Student: The RelE/ParE family toxin from Segatella copri, part of a type II toxin-antitoxin system, offers a largely helical site where hydrophobic side chains lie among lysines and glutamates. How does a 92-residue minibinder cover the greasy parts while accommodating the charges?

The target is: MEIKITWSTLAKQQLKDIGQYVADNFGERTANKSLERIVKKVNSLYVFPESGSFDKKYSTDSYTVRHLTIHPNVVYYIQFANQITIMAVAHEKQSPQTVSSMITRFIEHHTK

The starting binder is: SLEEILKDLLKVLDEVKGDTPKARKVRRLAEEALRTGNEQEMAPKIRNHLIILATQVDPDENPGIVGEDAERGARVHKKLRSVLFRILFAEN

Modelled complex:
Amino acid sequence: MEIKITWSTLAKQQLKDIGQYVADNFGERTANKSLERIVKKVNSLYVFPESGSFDKKYSTDSYTVRHLTIHPNVVYYIQFANQITIMAVAHEKQSPQTVSSMITRFIEHHTK
Amino acid sequence: SLEEILKDLLKVLDEVKGDTPKARKVRRLAEEALRTGNEQEMAPKIRNHLIILATQVDPDENPGIVGEDAERGARVHKKLRSVLFRILFAEN
């Protein structure tokens, strides 16, 4: 069964914000390379969809939540059957409460 | 629009050195999407293959690419990367 990967609106905006921050501090070439590394790591999920670290507190019998680390960023994704959604791209030092709020709001919105 | 982005991609592919299998694959997918009007449906697959092609032409990832080939590779890589992010941000 073929894996499908989609990006949430929040995750796309977070990529744009990361790119702007890195461009402002380290230059546009560095920003684009950083974003490329994130997208390449996410694309590996087409082959290895379960390669991310398991997030027990958000996962259920119906779907799994995992994360990939591309220092200093963390990508959180949810998998339901053959569908993967990139829910958020956070900084590894963002508060656990901020990360939890983003994940639980996404799940509540998409699992009624 | 994805239509405009994929038309731009085809122009950038004309600048890729050599007739590599990945370049042919990306071109075929882009042409099929434009012909059938299935740009949104096909965008994720095009994006997946495009990132592989972009890596192949990047002299930073391929130290054996030197001289004028490295300069061309860097220019083409920058254009392919721009198209990649335009596709990602235009997908539903």

Tutor: All structures and binding effects here are computed, not measured. We compare each variant with the best design so far, the reference.

Student: Give me a call on H77K/F85V: keep, cut, or indifferent?

Tutor: Cut; predicted binding is far worse. In the binder's fourth helix, H77 hydrogen-bonds to target E36, and F85 rests against target L35 and E36. The variant has no reliable pose, and neither swap can be blamed alone.

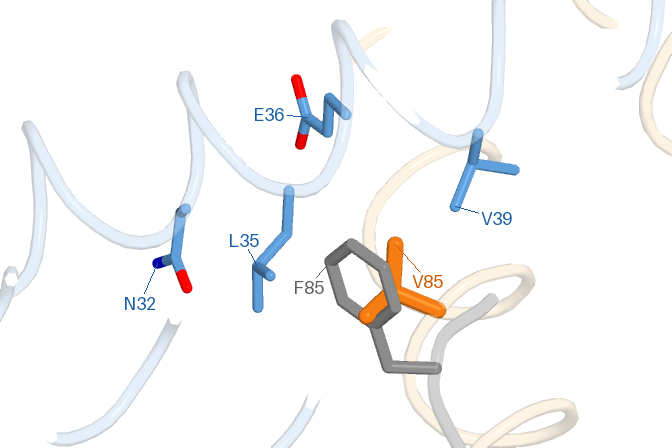
F85V near target N32, L35, E36 and V39, with the old side chain gray, the new one orange and target residues blue. In every panel, a dashed line is a polar contact in that particular model; some don't hold up in repeat predictions, and the text doesn't count them.

Student: Is F89Y an upgrade or a downgrade?

Tutor: A large predicted downgrade. Binder F89, late in helix 4, lies against target K16. With tyrosine the binder cannot be placed confidently, perhaps because the added hydroxyl lacks room or a partner.

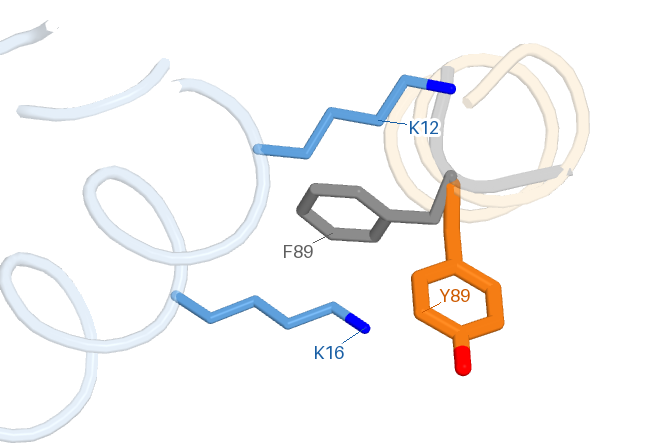
F89Y laid onto the earlier design's pose, beside target K12 and K16.

Student: What is the expected effect of F85E?

Tutor: It is expected to diminish binding greatly. The ring against target L35 and E36 is gone, and no convincing complex emerges. A carboxylate probably suits neither the greasy leucine nor the like-charged glutamate.

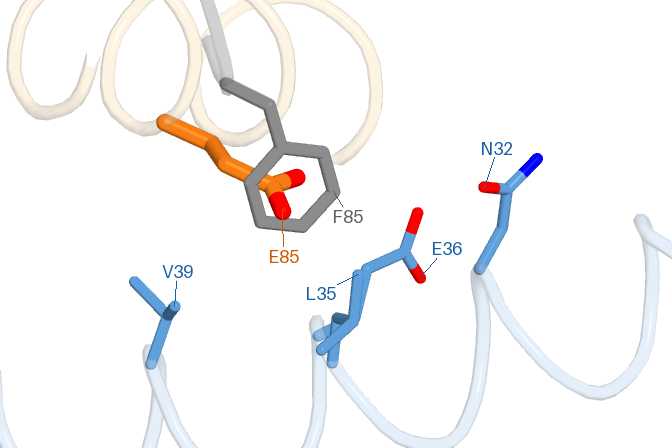
F85E with target N32, L35, E36 and V39.

Student: Is F85H/L88E worth synthesizing for tighter binding?

Tutor: No, it is predicted to bind far worse. Binder L88 normally touches target W7, a helical turn along from the binder's F85. Making both more polar plausibly spoils a hydrophobic face, but the pose is uncertain and their effects are inseparable.

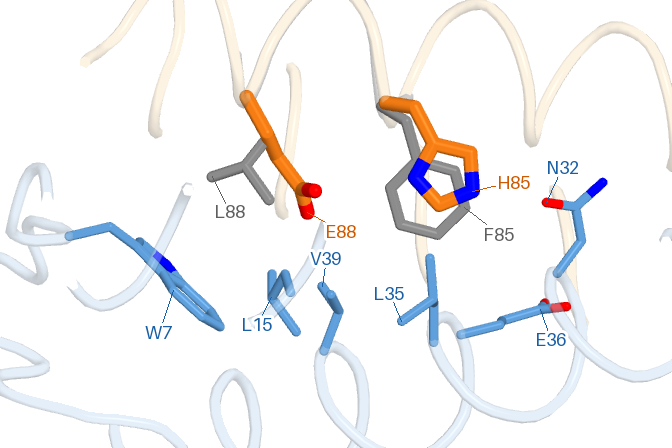
F85H/L88E laid onto the earlier design's pose, near target W7, L15, L35 and E36.

Student: Keep or cut F85Y?

Tutor: Keep; modelled binding improves, making this the reference. Tyrosine preserves the contact with target L35 and adds hydrogen bonding to the target backbone at N32 and E36, which may explain the gain.

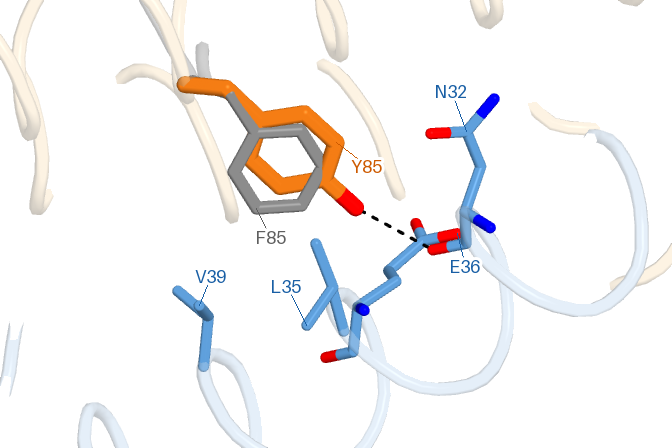
F85Y beside target N32, L35, E36 and V39.

Student: Does P44E upgrade or downgrade that design?

Tutor: It downgrades predicted binding sharply. Binder P44, in helix 3, only grazes target K4, I5, T6 and Y46, yet glutamate leaves no dependable pose. Such light contacts don't explain so large a loss.

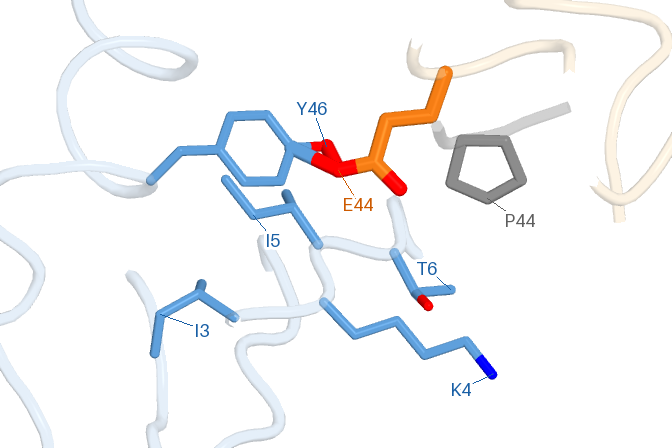
P44E among target I3, K4, I5, T6 and Y46.

Student: Briefly, what should I expect from I51L?

Tutor: Enhanced binding is expected, and it becomes the reference. In binder helix 3, leucine retains isoleucine's contacts with target K40 and N43 and also reaches V39. Binder Y85 gains packing against target N32. Moving the side chain's branch outward seems to improve the fit.

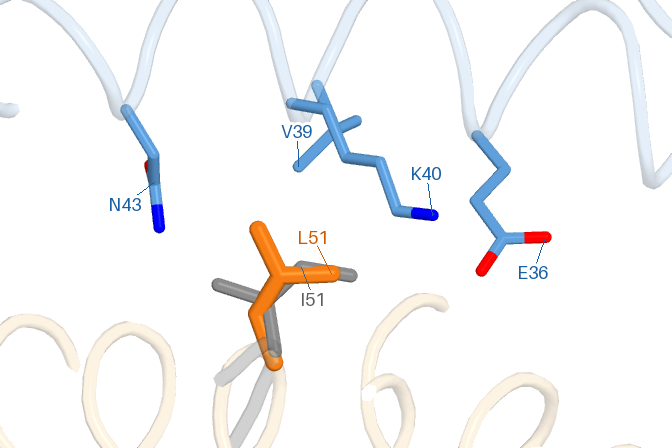
I51L facing target E36, V39, K40 and N43.

Student: Would Y85F be worth making?

Tutor: Yes, predicted binding is far better. The binder's ring keeps target L35 but loses its backbone hydrogen bonds and its packing against target N32. Those contacts don't explain why the earlier preference reverses, though the neighboring binder L51 may change which ring fits. The new reference is simply the start plus I51L.

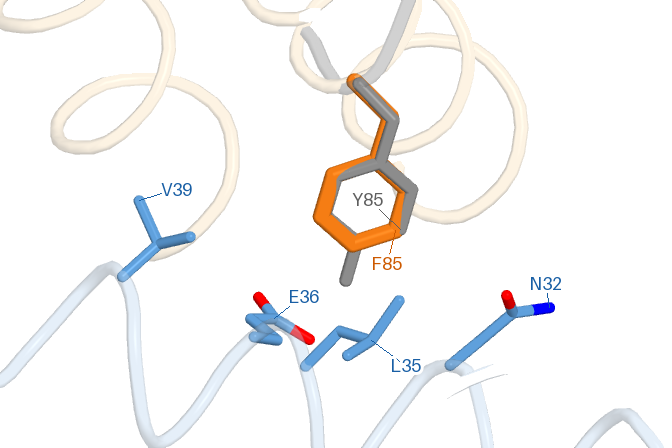
Y85F alongside target N32, L35, E36 and V39.

Student: What's your call on L51Q/T55Q?

Tutor: Cut; computed binding worsens. Binder Q51 keeps target K40 but loses V39 and N43. Binder Q55 now leans on that same lysine, and binder F85 reaches target V39, apparently without making up for the lost leucine packing.

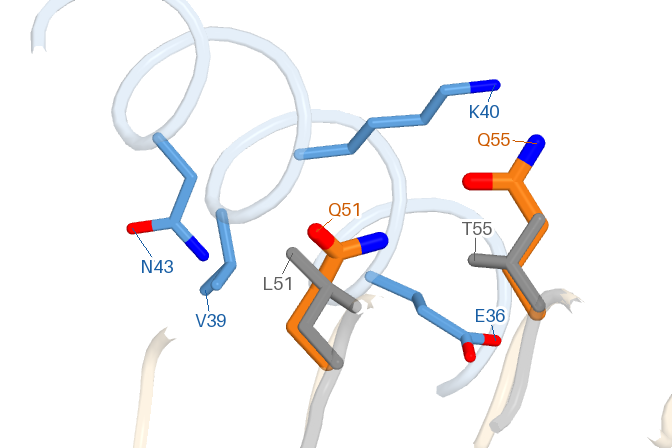
L51Q/T55Q opposite target E36, V39, K40 and N43.

Student: Is N48F/F85L a step up or down?

Tutor: A long step down in predicted binding. Binder F48 meets target Y46 as asparagine did, L85 touches target N32 and L35, and binder F89 gains target L35. Elsewhere, binder R47 loses its hydrogen bond to the target I5 backbone, and binder D60 its salt bridge to target K33. A like-charge approach between binder D58 and target E36 also disappears. This suggests a shifted interface, attributable to neither swap alone.

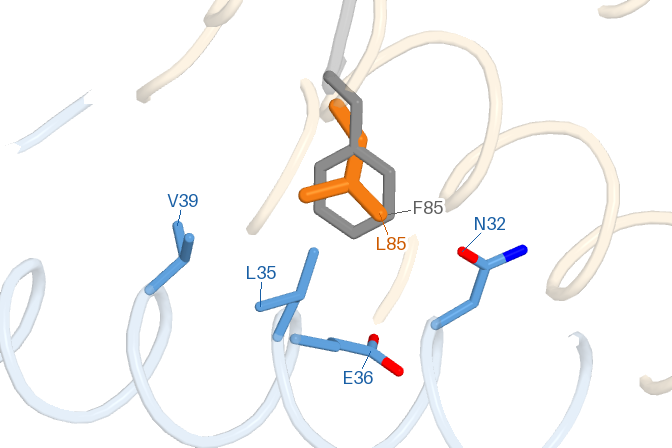
F85L with target N32, L35, E36 and V39.

Student: For my report, what effect should N48K/R81M have?

Tutor: It is expected to enhance binding, and both swaps enter the reference. Binder K48 keeps target Y46 and adds a salt bridge to target E2. Binder M81 still lies against target E36, giving up arginine's salt bridge there and its contact with target N32, but removing a positive charge near target K33. Binder F85 also gains target V39. Better charge matching at either position could be responsible.

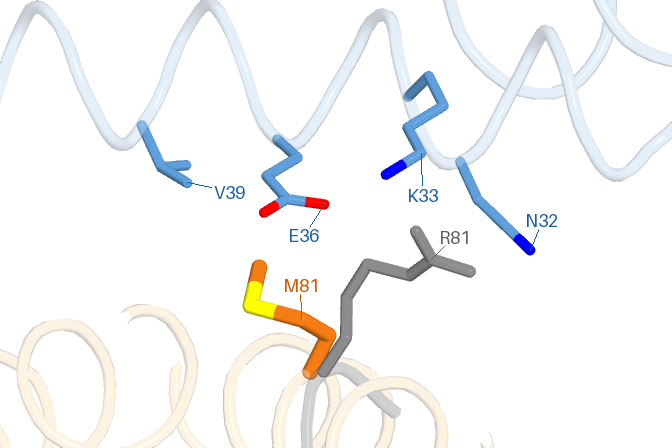
R81M near target N32, K33, E36 and V39.

Student: Does K45R merit synthesis if I want tighter binding?

Tutor: Probably not; predicted binding is about level, so lysine stays. Either residue bridges from binder helix 3 to target E2, and arginine appears to add nothing.

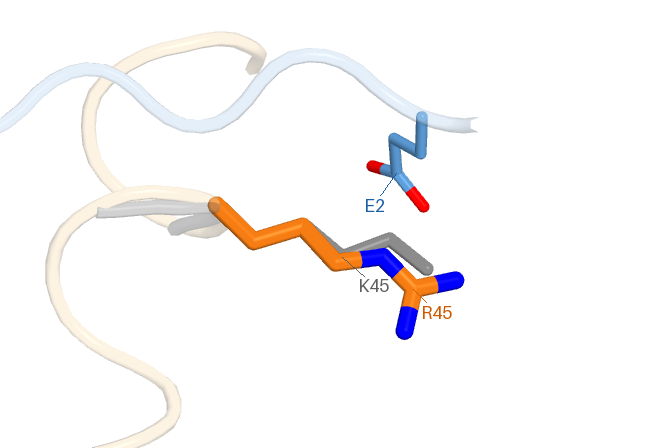
K45R beside target E2.

Student: And K45H: keep, cut, or indifferent?

Tutor: Indifferent; modelled binding is essentially flat, and the reference stands. Histidine hardly reaches target E2, and binder K48 loses its bridge to that residue too. Both salt bridges therefore look dispensable, a reason for caution before crediting the earlier gain to K48's bridge.

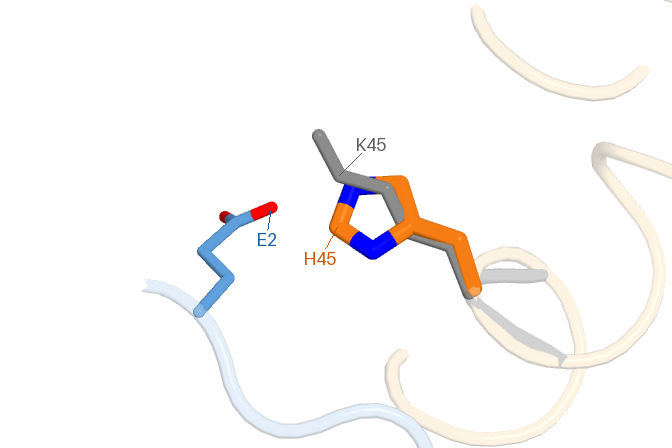
K45H beside target E2.

Student: Upgrade or downgrade for D58G?

Tutor: A steep predicted downgrade. D58, in a binder loop, pairs with target K33 despite sitting near the like-charged target E36. With glycine no trustworthy pose emerges, which might reflect the missing salt bridge or a floppier loop.

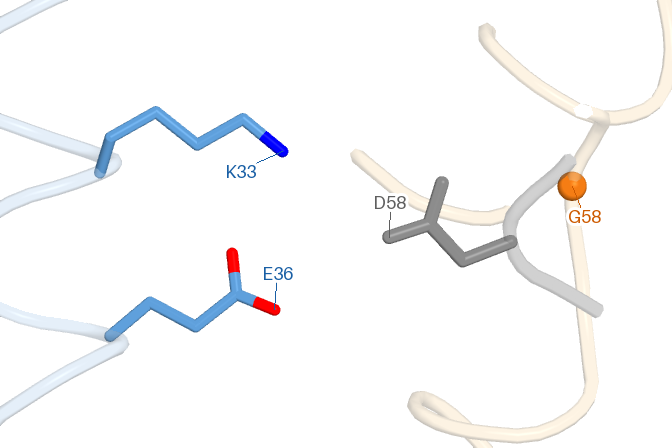
D58G laid onto the earlier design's pose, near target K33 and E36.

Student: How is F85V/L88W expected to affect binding?

Tutor: It is expected to weaken it greatly. In the reference, F85 covers target L35 and V39 while L88 meets target W7; the variant's placement is unresolved. A larger residue at binder position 88 apparently cannot offset a smaller one at 85, and might itself be too bulky.

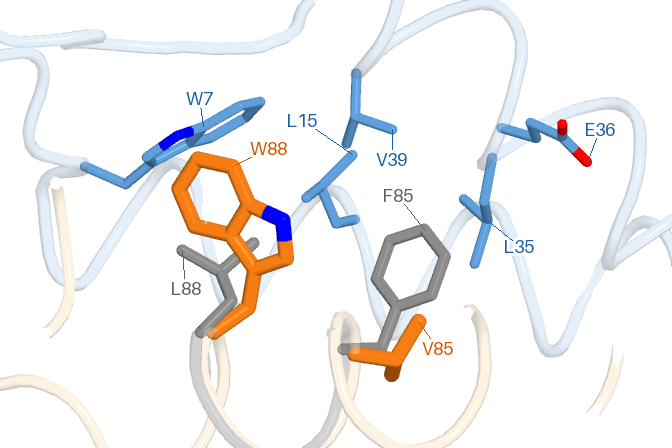
F85V/L88W laid onto the earlier design's pose, with target W7, L15, L35 and V39.

Student: Is T55Q alone worth synthesizing?

Tutor: Probably not; computed binding looks unchanged, so threonine stays. Glutamine makes fuller contact with target K40, while binder K48 loses its bridge to target E2. This points to L51Q as the likely liability in the earlier pair, although the reference has since changed.

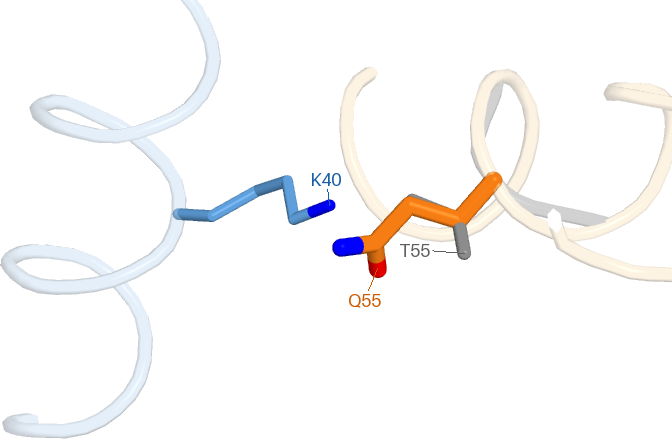
T55Q next to target K40.

Student: Which design comes out best overall?

Tutor: The one carrying N48K/I51L/R81M, predicted to bind far better than the start, with a confidently modelled interface: SLEEILKDLLKVLDEVKGDTPKARKVRRLAEEALRTGNEQEMAPKIRKHLLILATQVDPDENPGIVGEDAERGARVHKKLMSVLFRILFAEN

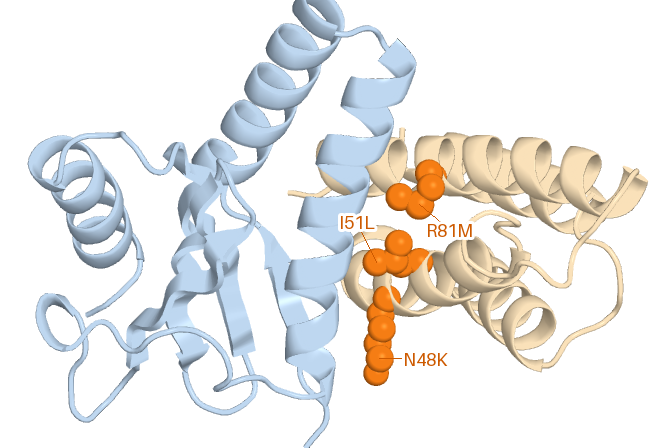
The whole final complex, with the target pale blue, the binder pale orange and the side chains changed by N48K/I51L/R81M as orange spheres.

Student: So what does this target want from a binder?

Tutor: The predictions favor a hydrophobic face on binder helix 4: F85 against target L35 and V39, L88 against target W7, and F89 against target K12, L15 and K16. On helix 3 they favor leucine at 51, spanning target V39, K40 and N43. With that leucine present, phenylalanine beats tyrosine at 85.

Around this core, they favor keeping binder P44 by target K4 and binder D58 by target K33, and adopting lysine at 48 together with methionine at 81. Binder R47 and H77 supply hydrogen bonds to target I5 and E36, though neither is tested alone. Binder positions 45 and 55 tolerate the swaps tried.

They argue against glutamate at binder 44 or 85, glycine at 58 and tyrosine at 89, and less directly against glutamine at 51. Every variant with a smaller residue at 85 or a replacement at 88 is predicted to bind far worse, although most of those carry two swaps.